# Designing a minibinder for an archaeal DUF192 protein

A loop tryptophan marks the site on this target, a DUF192 domain-containing protein from a Thermococci archaeon. Nothing here is measured; every structure and outcome is computed.

Target: MGEMVGSSEMGQGPLNPILFSLSRNCPICEVRIASSFLEKLIGLMFKKDFKGCLLIRFNRRGRRANSVHTFFMRFPIDLFFLLDMNVVEIRRGIRPWRVVSPSEPCDSVIESRCDSLDLKVGERLAVLYP

Starting 77-residue binder: EEEFKTPEDVIDFILRKLKSHGFIKSKSSLTKKSRRKYTAVRKALEKFVEAAKNGDEDKAYAILNAISKNKFEFDLQ

Co-folded model of the target and the binder:
């Protein structure tokens, strides 16, 4: 599936990092990385629209401790839980006002608009920094 | 997947995250200082939920930002 990511804005300037599939050897989308506690807590809260994806890194590997929320979200999202940047669990169509606890041990999660990312369990990912 | 039904559920989730990240001490031996810190944070979270429910996103964000900038977490008084 040698598809071009529909919003390849990274032409010349250093903008956002790119989520890249090592399994498919292709870029997936722009990725925003939640670094501070506040960024991780807010996630996609209040966003009216969102393109690309958000990567939230957890402090440690775990399950329930690494739960995520959809409080005050304006749209449903897909969740891709990762361990060492490998997709280990996918939860699609999570409506606002939910808390999701992963069933698999994970150390990070990708949040995106529903059906915007075509990732599979077992896919190996990387972040390409500008 | 759990559906949350009340503002208290939101506050409790956020408090749990704050505790797990070291912003709040959750020891059984609560001191006066830690009780005041916990109360101040809970009060701020109540204001956050109110702002968010009213659609005042800038205020809601500002409240969370103020909580996160205090590394002892509740010298908000």
């Amino acid at each position: 599936m040698g598809e071009m990511v529909g919003s390849s804005e990274m032409g010349q300037g250093p903008l956002n990092p790119i989520l890249f599939s090592l399994s498919r050897n292709c870029p997936i989308c722009e990725v925003r990385i939640a670094s501070s506690f506040l960024e991780k807590l807010i996630g996609l809260m209040f966003k009216k629209d969102f393109k690309g994806c958000l990567l939230i890194r957890f402090n440690r590997r775990g399950r329930r401790a690494n739960s995520v929320h959809t409080f005050f979200m304006r749209f449903p999202i897909d969740l891709f839980f990762l361990l060492d940047m490998n997709v280990v669990e996918i939860r699609r169509g999570i409506r606002p006002w939910r808390v999701v606890s992963p069933s698999e041990p994970c150390d990070s999660v990708i949040e995106s608009r529903c059906d915007s990312l075509d990732l599979k369990v077992g896919e190996r990912l990387a972040v390409l920094y500008p | 997947e759990e559906e949350f039904k009340t503002p208290e559920d939101v506050i409790d989730f956020i408090l749990r995250k704050l505790k797990s990240h070291g912003f709040i001490k959750s020891k059984s031996s609560l001191t006066k200082k830690s009780r005041r810190k916990y109360t101040a944070v809970r009060k701020a979270l109540e204001k956050f939920v109110e702002a968010a429910k009213n659609g005042d996103e800038d205020k809601a964000y500002a409240i969370l930002n103020a909580i996160s900038k205090n590394k002892f977490e509740f010298d908000l008084q």

Each design modifies the parent sequence, the best so far. Swapped residues belong to the binder, and the partners they touch belong to the target.

## F48Y, Y61F

Q: F48 rests on M45 and F72, and Y61 on L38 and I42. Would F48Y with Y61F make the complex more or less stable?

A: Far less stable, by prediction, with no reliable pose. A hydroxyl may be costly against M45 and F72, but neither swap is tested alone.

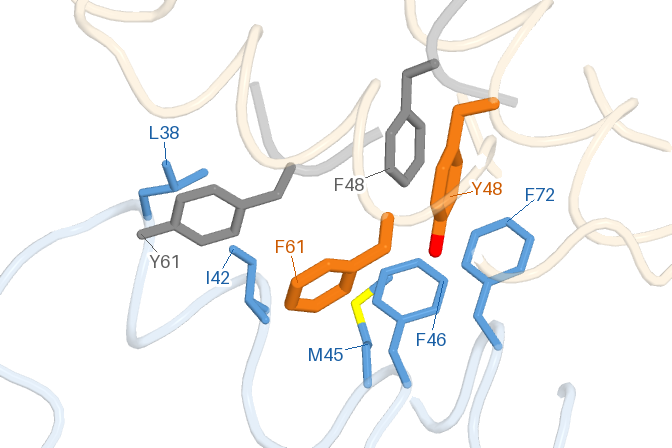
F48Y and Y61F (old side chains gray, new orange) beside target L38, I42, M45 and F72 (blue). Only one of the repeated predictions is pictured each time, with dashes for its possible hydrogen bonds; the description keeps to bonds found in a majority of the models.

## K17N, N65V

Q: K17 touches F37 and hydrogen-bonds to the A65 and S67 backbone; N65 touches L38. What do K17N and N65V do to predicted binding?

A: Decline. The pose is uncertain. Asparagine is probably too short to replace lysine's bonds.

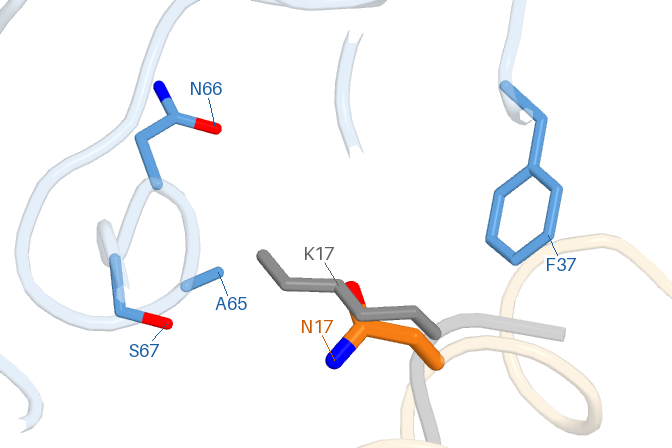
K17N beside target F37, A65 and S67.

## E3Y, F13Y, E57V

Q: E3 forms a salt bridge with R98, F13 meets H69, F71 and V99, and E57 touches F46 while pairing with R74. I can only afford improvements. Does E3Y, F13Y and E57V together qualify?

A: It qualifies; predicted binding rises, and the swaps are kept. Y3 lies against W97 and R98, Y13 and binder K17 gain hydrogen bonds to S67, and V57 retains F46. These gains may outweigh the lost salt bridges.

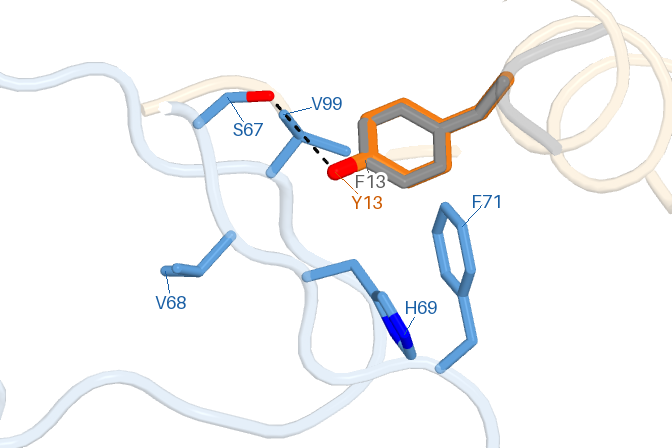
F13Y beside target S67, H69, F71 and V99.

## E1Y, H21N, V57W, L64W

Q: E1 touches V100, H21 meets F37 and N59, V57 touches F46, and L64 covers L38 and L41. True or false: with E1Y, H21N, V57W and L64W, binding falls below the parent sequence's.

A: True; it is predicted to bind far less well, without a dependable pose. The tryptophans may crowd the interface.

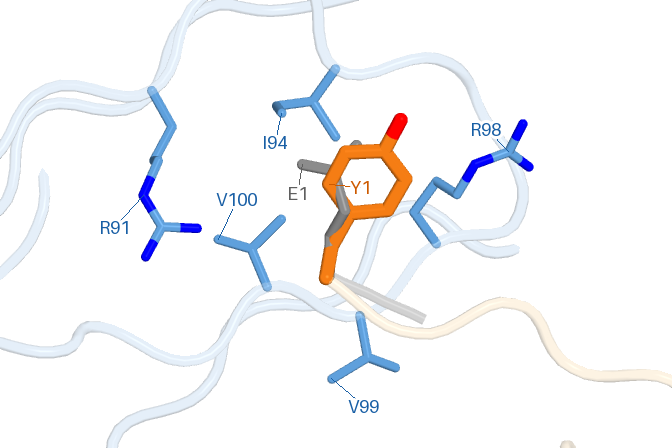
E1Y beside target I94, R98 and V100.

## V10L, H21E

Q: V10 sits against F71 and W97; H21 touches F37 and hydrogen-bonds to N59. Do V10L and H21E make the binder stickier?

A: No, less sticky, as modelled. L10 trades W97 for F72, and E21 adds a salt bridge to K40. Binder Y3 and F4 lose their links to W97, and binder K17 leaves F37. Loosening around W97 may outweigh the new bridge.

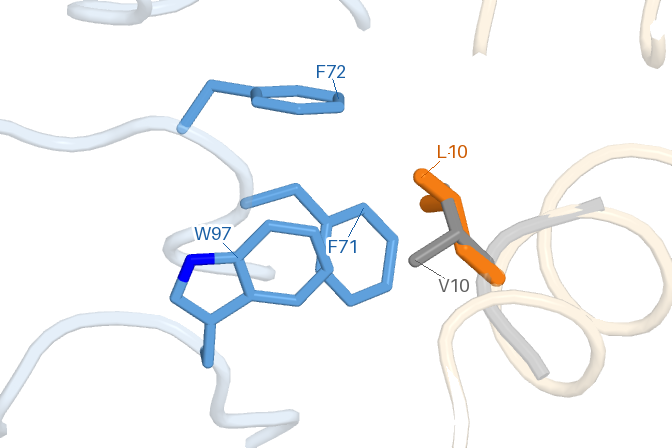
V10L beside target F71, F72 and W97.

## F4L, F48L

Q: F4 touches F71 and V99 and bonds to W97's backbone; F48 spans M45, F46 and F72. Would F4L with F48L raise or lower the complex's stability?

A: Predicted stability falls. L4 loses the backbone bond, L48 keeps only F72, and binder L64 and N65 slip off L41 and L38, respectively. Leucine probably underfills the space at position 48.

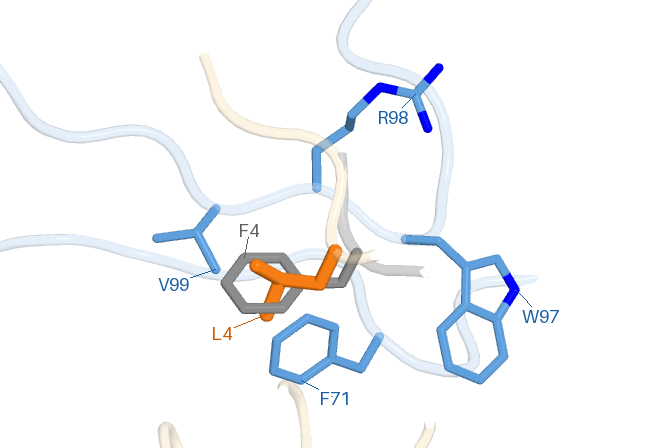
F4L beside target F71, W97 and V99.

## F48H, A52G, N65L

Q: F48 and A52 share F46 and F72, F48 also reaches M45, and N65 touches L38. How would you sum up F48H, A52G and N65L?

A: A large predicted decline. No trustworthy pose emerges, though polar histidine plausibly suits this greasy patch poorly.

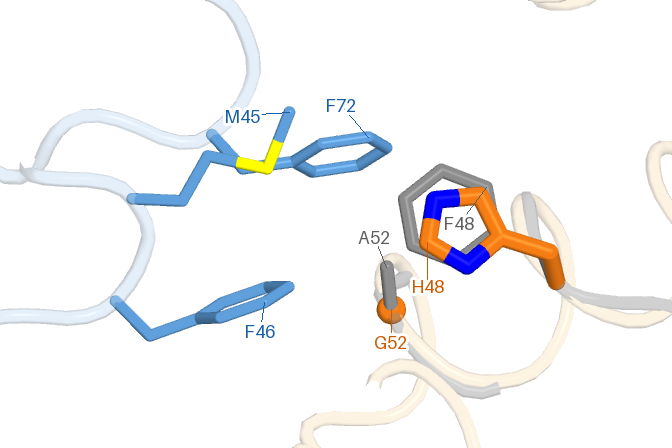
F48H and A52G, overlaid on the parent's pose, beside target M45, F46 and F72.

## F4V, F23L

Q: F4 meets F71, V99 and W97's backbone; F23 leans on F37. If only improvements are funded, does F4V with F23L qualify?

A: It does; computed binding goes up, and both carry forward. The smaller residues keep those partners. Binder Y13 shifts its bond to S67's backbone, and binder V10 leaves W97. These contacts don't clearly explain the gain.

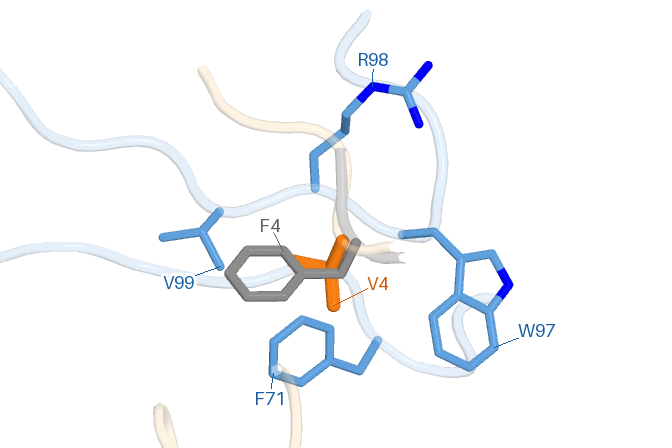
F4V beside target F71, W97 and V99.

## K17R, A60M

Q: K17 touches F37 and hydrogen-bonds to A65 and S67; A60 touches F46. True or false: K17R with A60M weakens binding.

A: True, and the predicted loss is large. R17 keeps F37 but loses its hydrogen bonds, while M60 adds F72. Arginine's broad tip may not fit where lysine's amine does, and contacts gained elsewhere don't compensate.

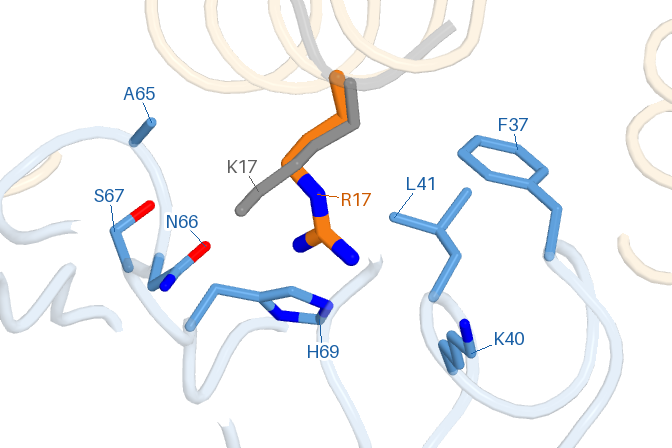
K17R beside target F37, A65 and S67.

## Y3Q, V10G

Q: Y3 lies on W97 and R98, and V10 on F71. Is the binder stickier with Y3Q and V10G?

A: No, it is predicted to be far less sticky, with no settled pose. Both swaps remove nonpolar surface, and glycine may also weaken the first helix.

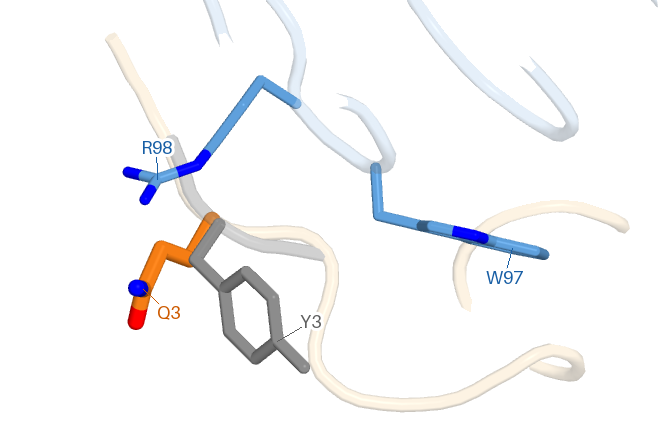
Y3Q beside target W97 and R98.

## V4Y, Y61N, N65E, S68N

Q: V4 meets F71, W97 and V99; Y61 covers L38 and I42; N65 touches L38; S68 grazes F37 and L38. Would V4Y, Y61N, N65E and S68N leave the complex more or less stable?

A: Less stable, as computed. Y4 and E65 keep their partners and N68 settles on L38, but N61 only brushes I42 and F46. Losing hydrophobic bulk there is a likely cost.

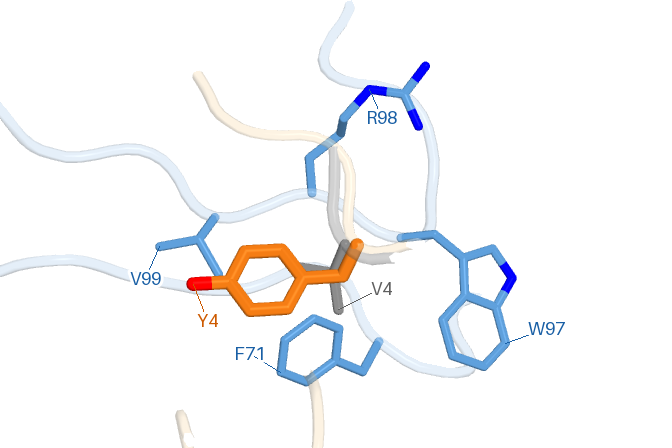
V4Y beside target F71, W97 and V99.

## S20Q, A52G

Q: S20 grazes N59; A52 rests on F46 and F72. Which word describes the predicted effect of S20Q and A52G?

A: Improvement. Both are kept. Neither new residue makes much contact, but binder Y61 gains a bond to M45's backbone, binder V10 regains W97, and binder Y13 adds an S67 bond. Glycine may let the binder settle differently.

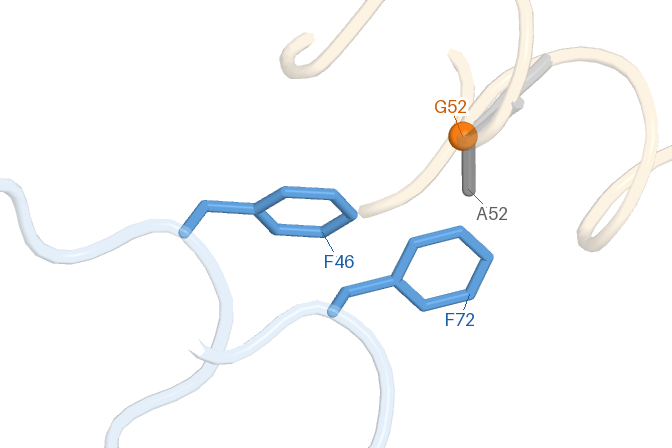
A52G beside target F46 and F72.

## E2V, G52A, Y61L

Q: E2 pairs with V99 backbone to backbone, G52 skims F46 and F72, and Y61 meets I42, F46 and M45's backbone. Do E2V, G52A and Y61L qualify as an improvement?

A: They don't; predicted binding is about flat, so the parent sequence stays. V2 keeps the backbone bond, A52 makes fuller contact, and L61 loses only the M45 bond. The effects may be small or may cancel.

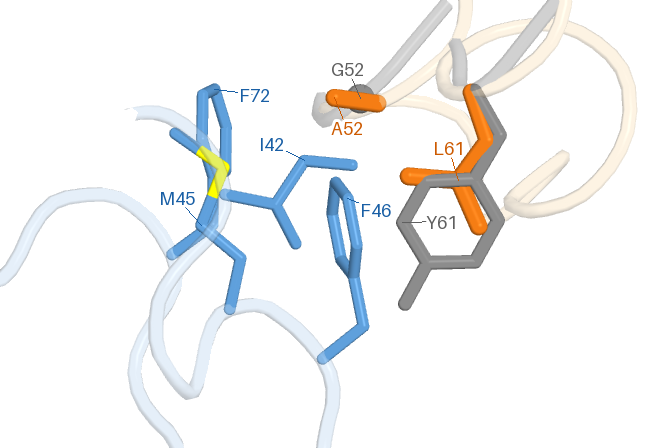
Y61L and G52A beside target I42, M45, F46 and F72.

## E1K, E2R, Q20D, S68Q

Q: E1 brushes R91, V99 and V100; E2 bonds to V99; Q20 grazes N59 and A65; S68 skims F37 and L38. True or false: E1K, E2R, Q20D and S68Q weaken binding.

A: False; it is expected to bind about as well, and the parent sequence stays. K1 reaches V100, D20 remains peripheral, and Q68 bonds to L38's backbone. R2 keeps the V99 bond, presumably because that needs no particular side chain.

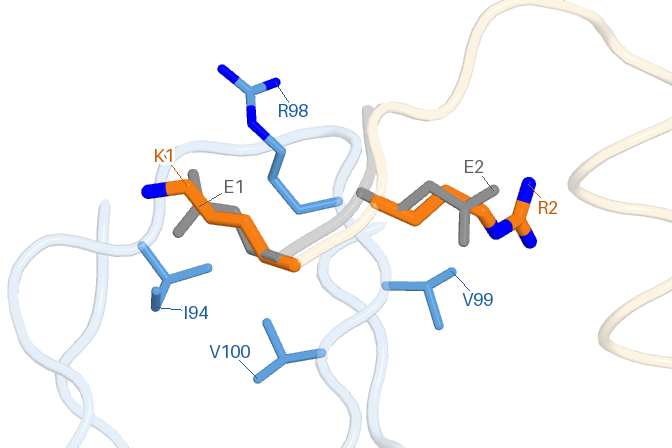
E1K and E2R beside target R98, V99 and V100.

## E1D, V10I, H21N, T31N

Q: E1 brushes R91, V99 and V100; V10 meets F71 and W97; H21 meets F37 and N59; T31 has no lasting partner. Do E1D, V10I, H21N and T31N make the binder stickier?

A: Yes, stickier by prediction, and all are kept. D1 touches I94 and forms a salt bridge with R98, I10 and N21 keep their partners, N31 stays unengaged, and binder K53 gains F72. The bridge and isoleucine's extra bulk may both help.

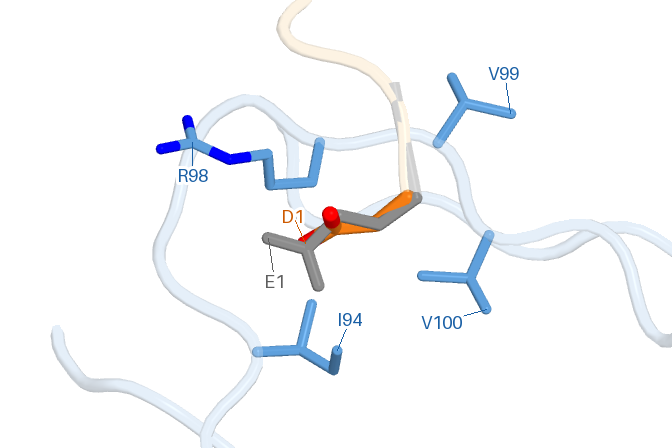
E1D beside target I94, R98 and V100.

## D1M, Y13A

Q: D1 meets I94 and R98; Y13 bonds to S67 and covers H69, F71 and V99. Would D1M with Y13A make the complex more or less stable?

A: Less stable, as modelled. M1 adds V100 but cannot form the salt bridge, A13 retains only F71, and binder K17 loses an S67 bond. Either swap could be responsible.

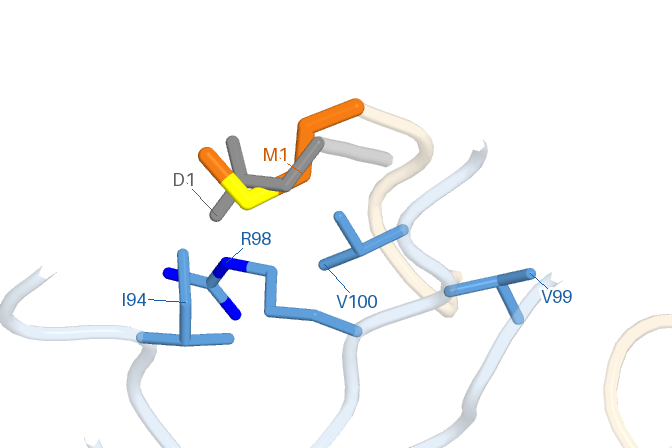
D1M beside target I94, R98 and V100.

## Y3W, Y13F, L23M, A60L

Q: Y3 lies on W97 and R98, Y13 bonds to S67, L23 touches F37, and A60 touches F46. Briefly, what follows from Y3W, Y13F, L23M and A60L?

A: A steep predicted decline. M23 and L60 keep their partners, but W3 loses W97, F13 cannot hydrogen-bond to S67, and binder D1 leaves I94 and R98 for R91. The missing hydroxyl probably contributes.

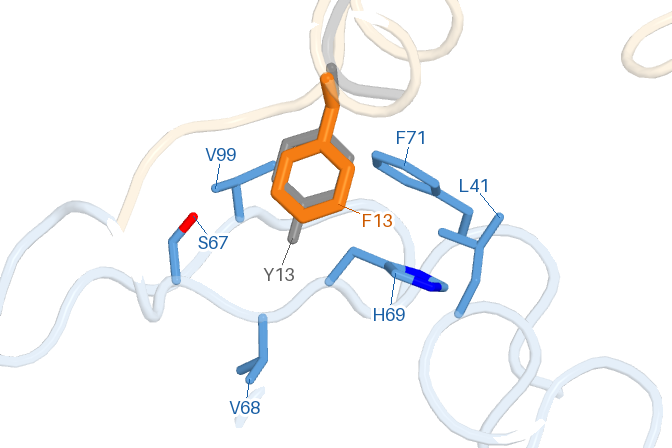
Y13F beside target S67, H69, F71 and V99.

## What this target wants

The best design carries E1D, E3Y, F4V, V10I, F13Y, S20Q, H21N, F23L, T31N, A52G and E57V. Its interface is confidently modelled, and it is predicted to bind far better than the start.

Final sequence: DEYVKTPEDIIDYILRKLKQNGLIKSKSSLNKKSRRKYTAVRKALEKFVEAGKNGDVDKAYAILNAISKNKFEFDLQ

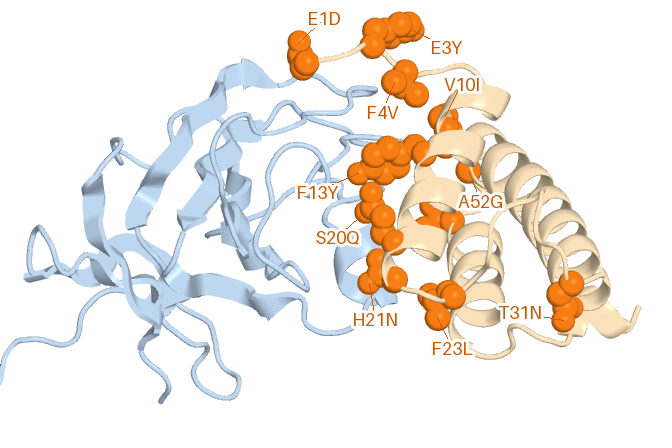
The final complex, with target pale blue, binder pale orange and changed side chains as orange spheres.

Because swaps always come in groups, preferences at single positions are inferences. Around target F71 and W97 to V99, the predictions favor aspartate at binder position 1, tyrosine at 3, valine at 4, isoleucine or valine at 10, and backbone pairing through 2 and 4. Near target S67, they favor the hydroxyl of binder Y13 and the long reach and compact amine of binder K17.

Over the target's hydrophobic F37, L41, I42, M45, F46 and F72, they favor binder I14, L18, L23, F48, V57, A60 and L64, with tyrosine or perhaps leucine at 61. They disfavor designs that replace binder K17 or F48, strip the hydroxyl from 13, put glycine at 10, or add bulk at 57, 60 or 64.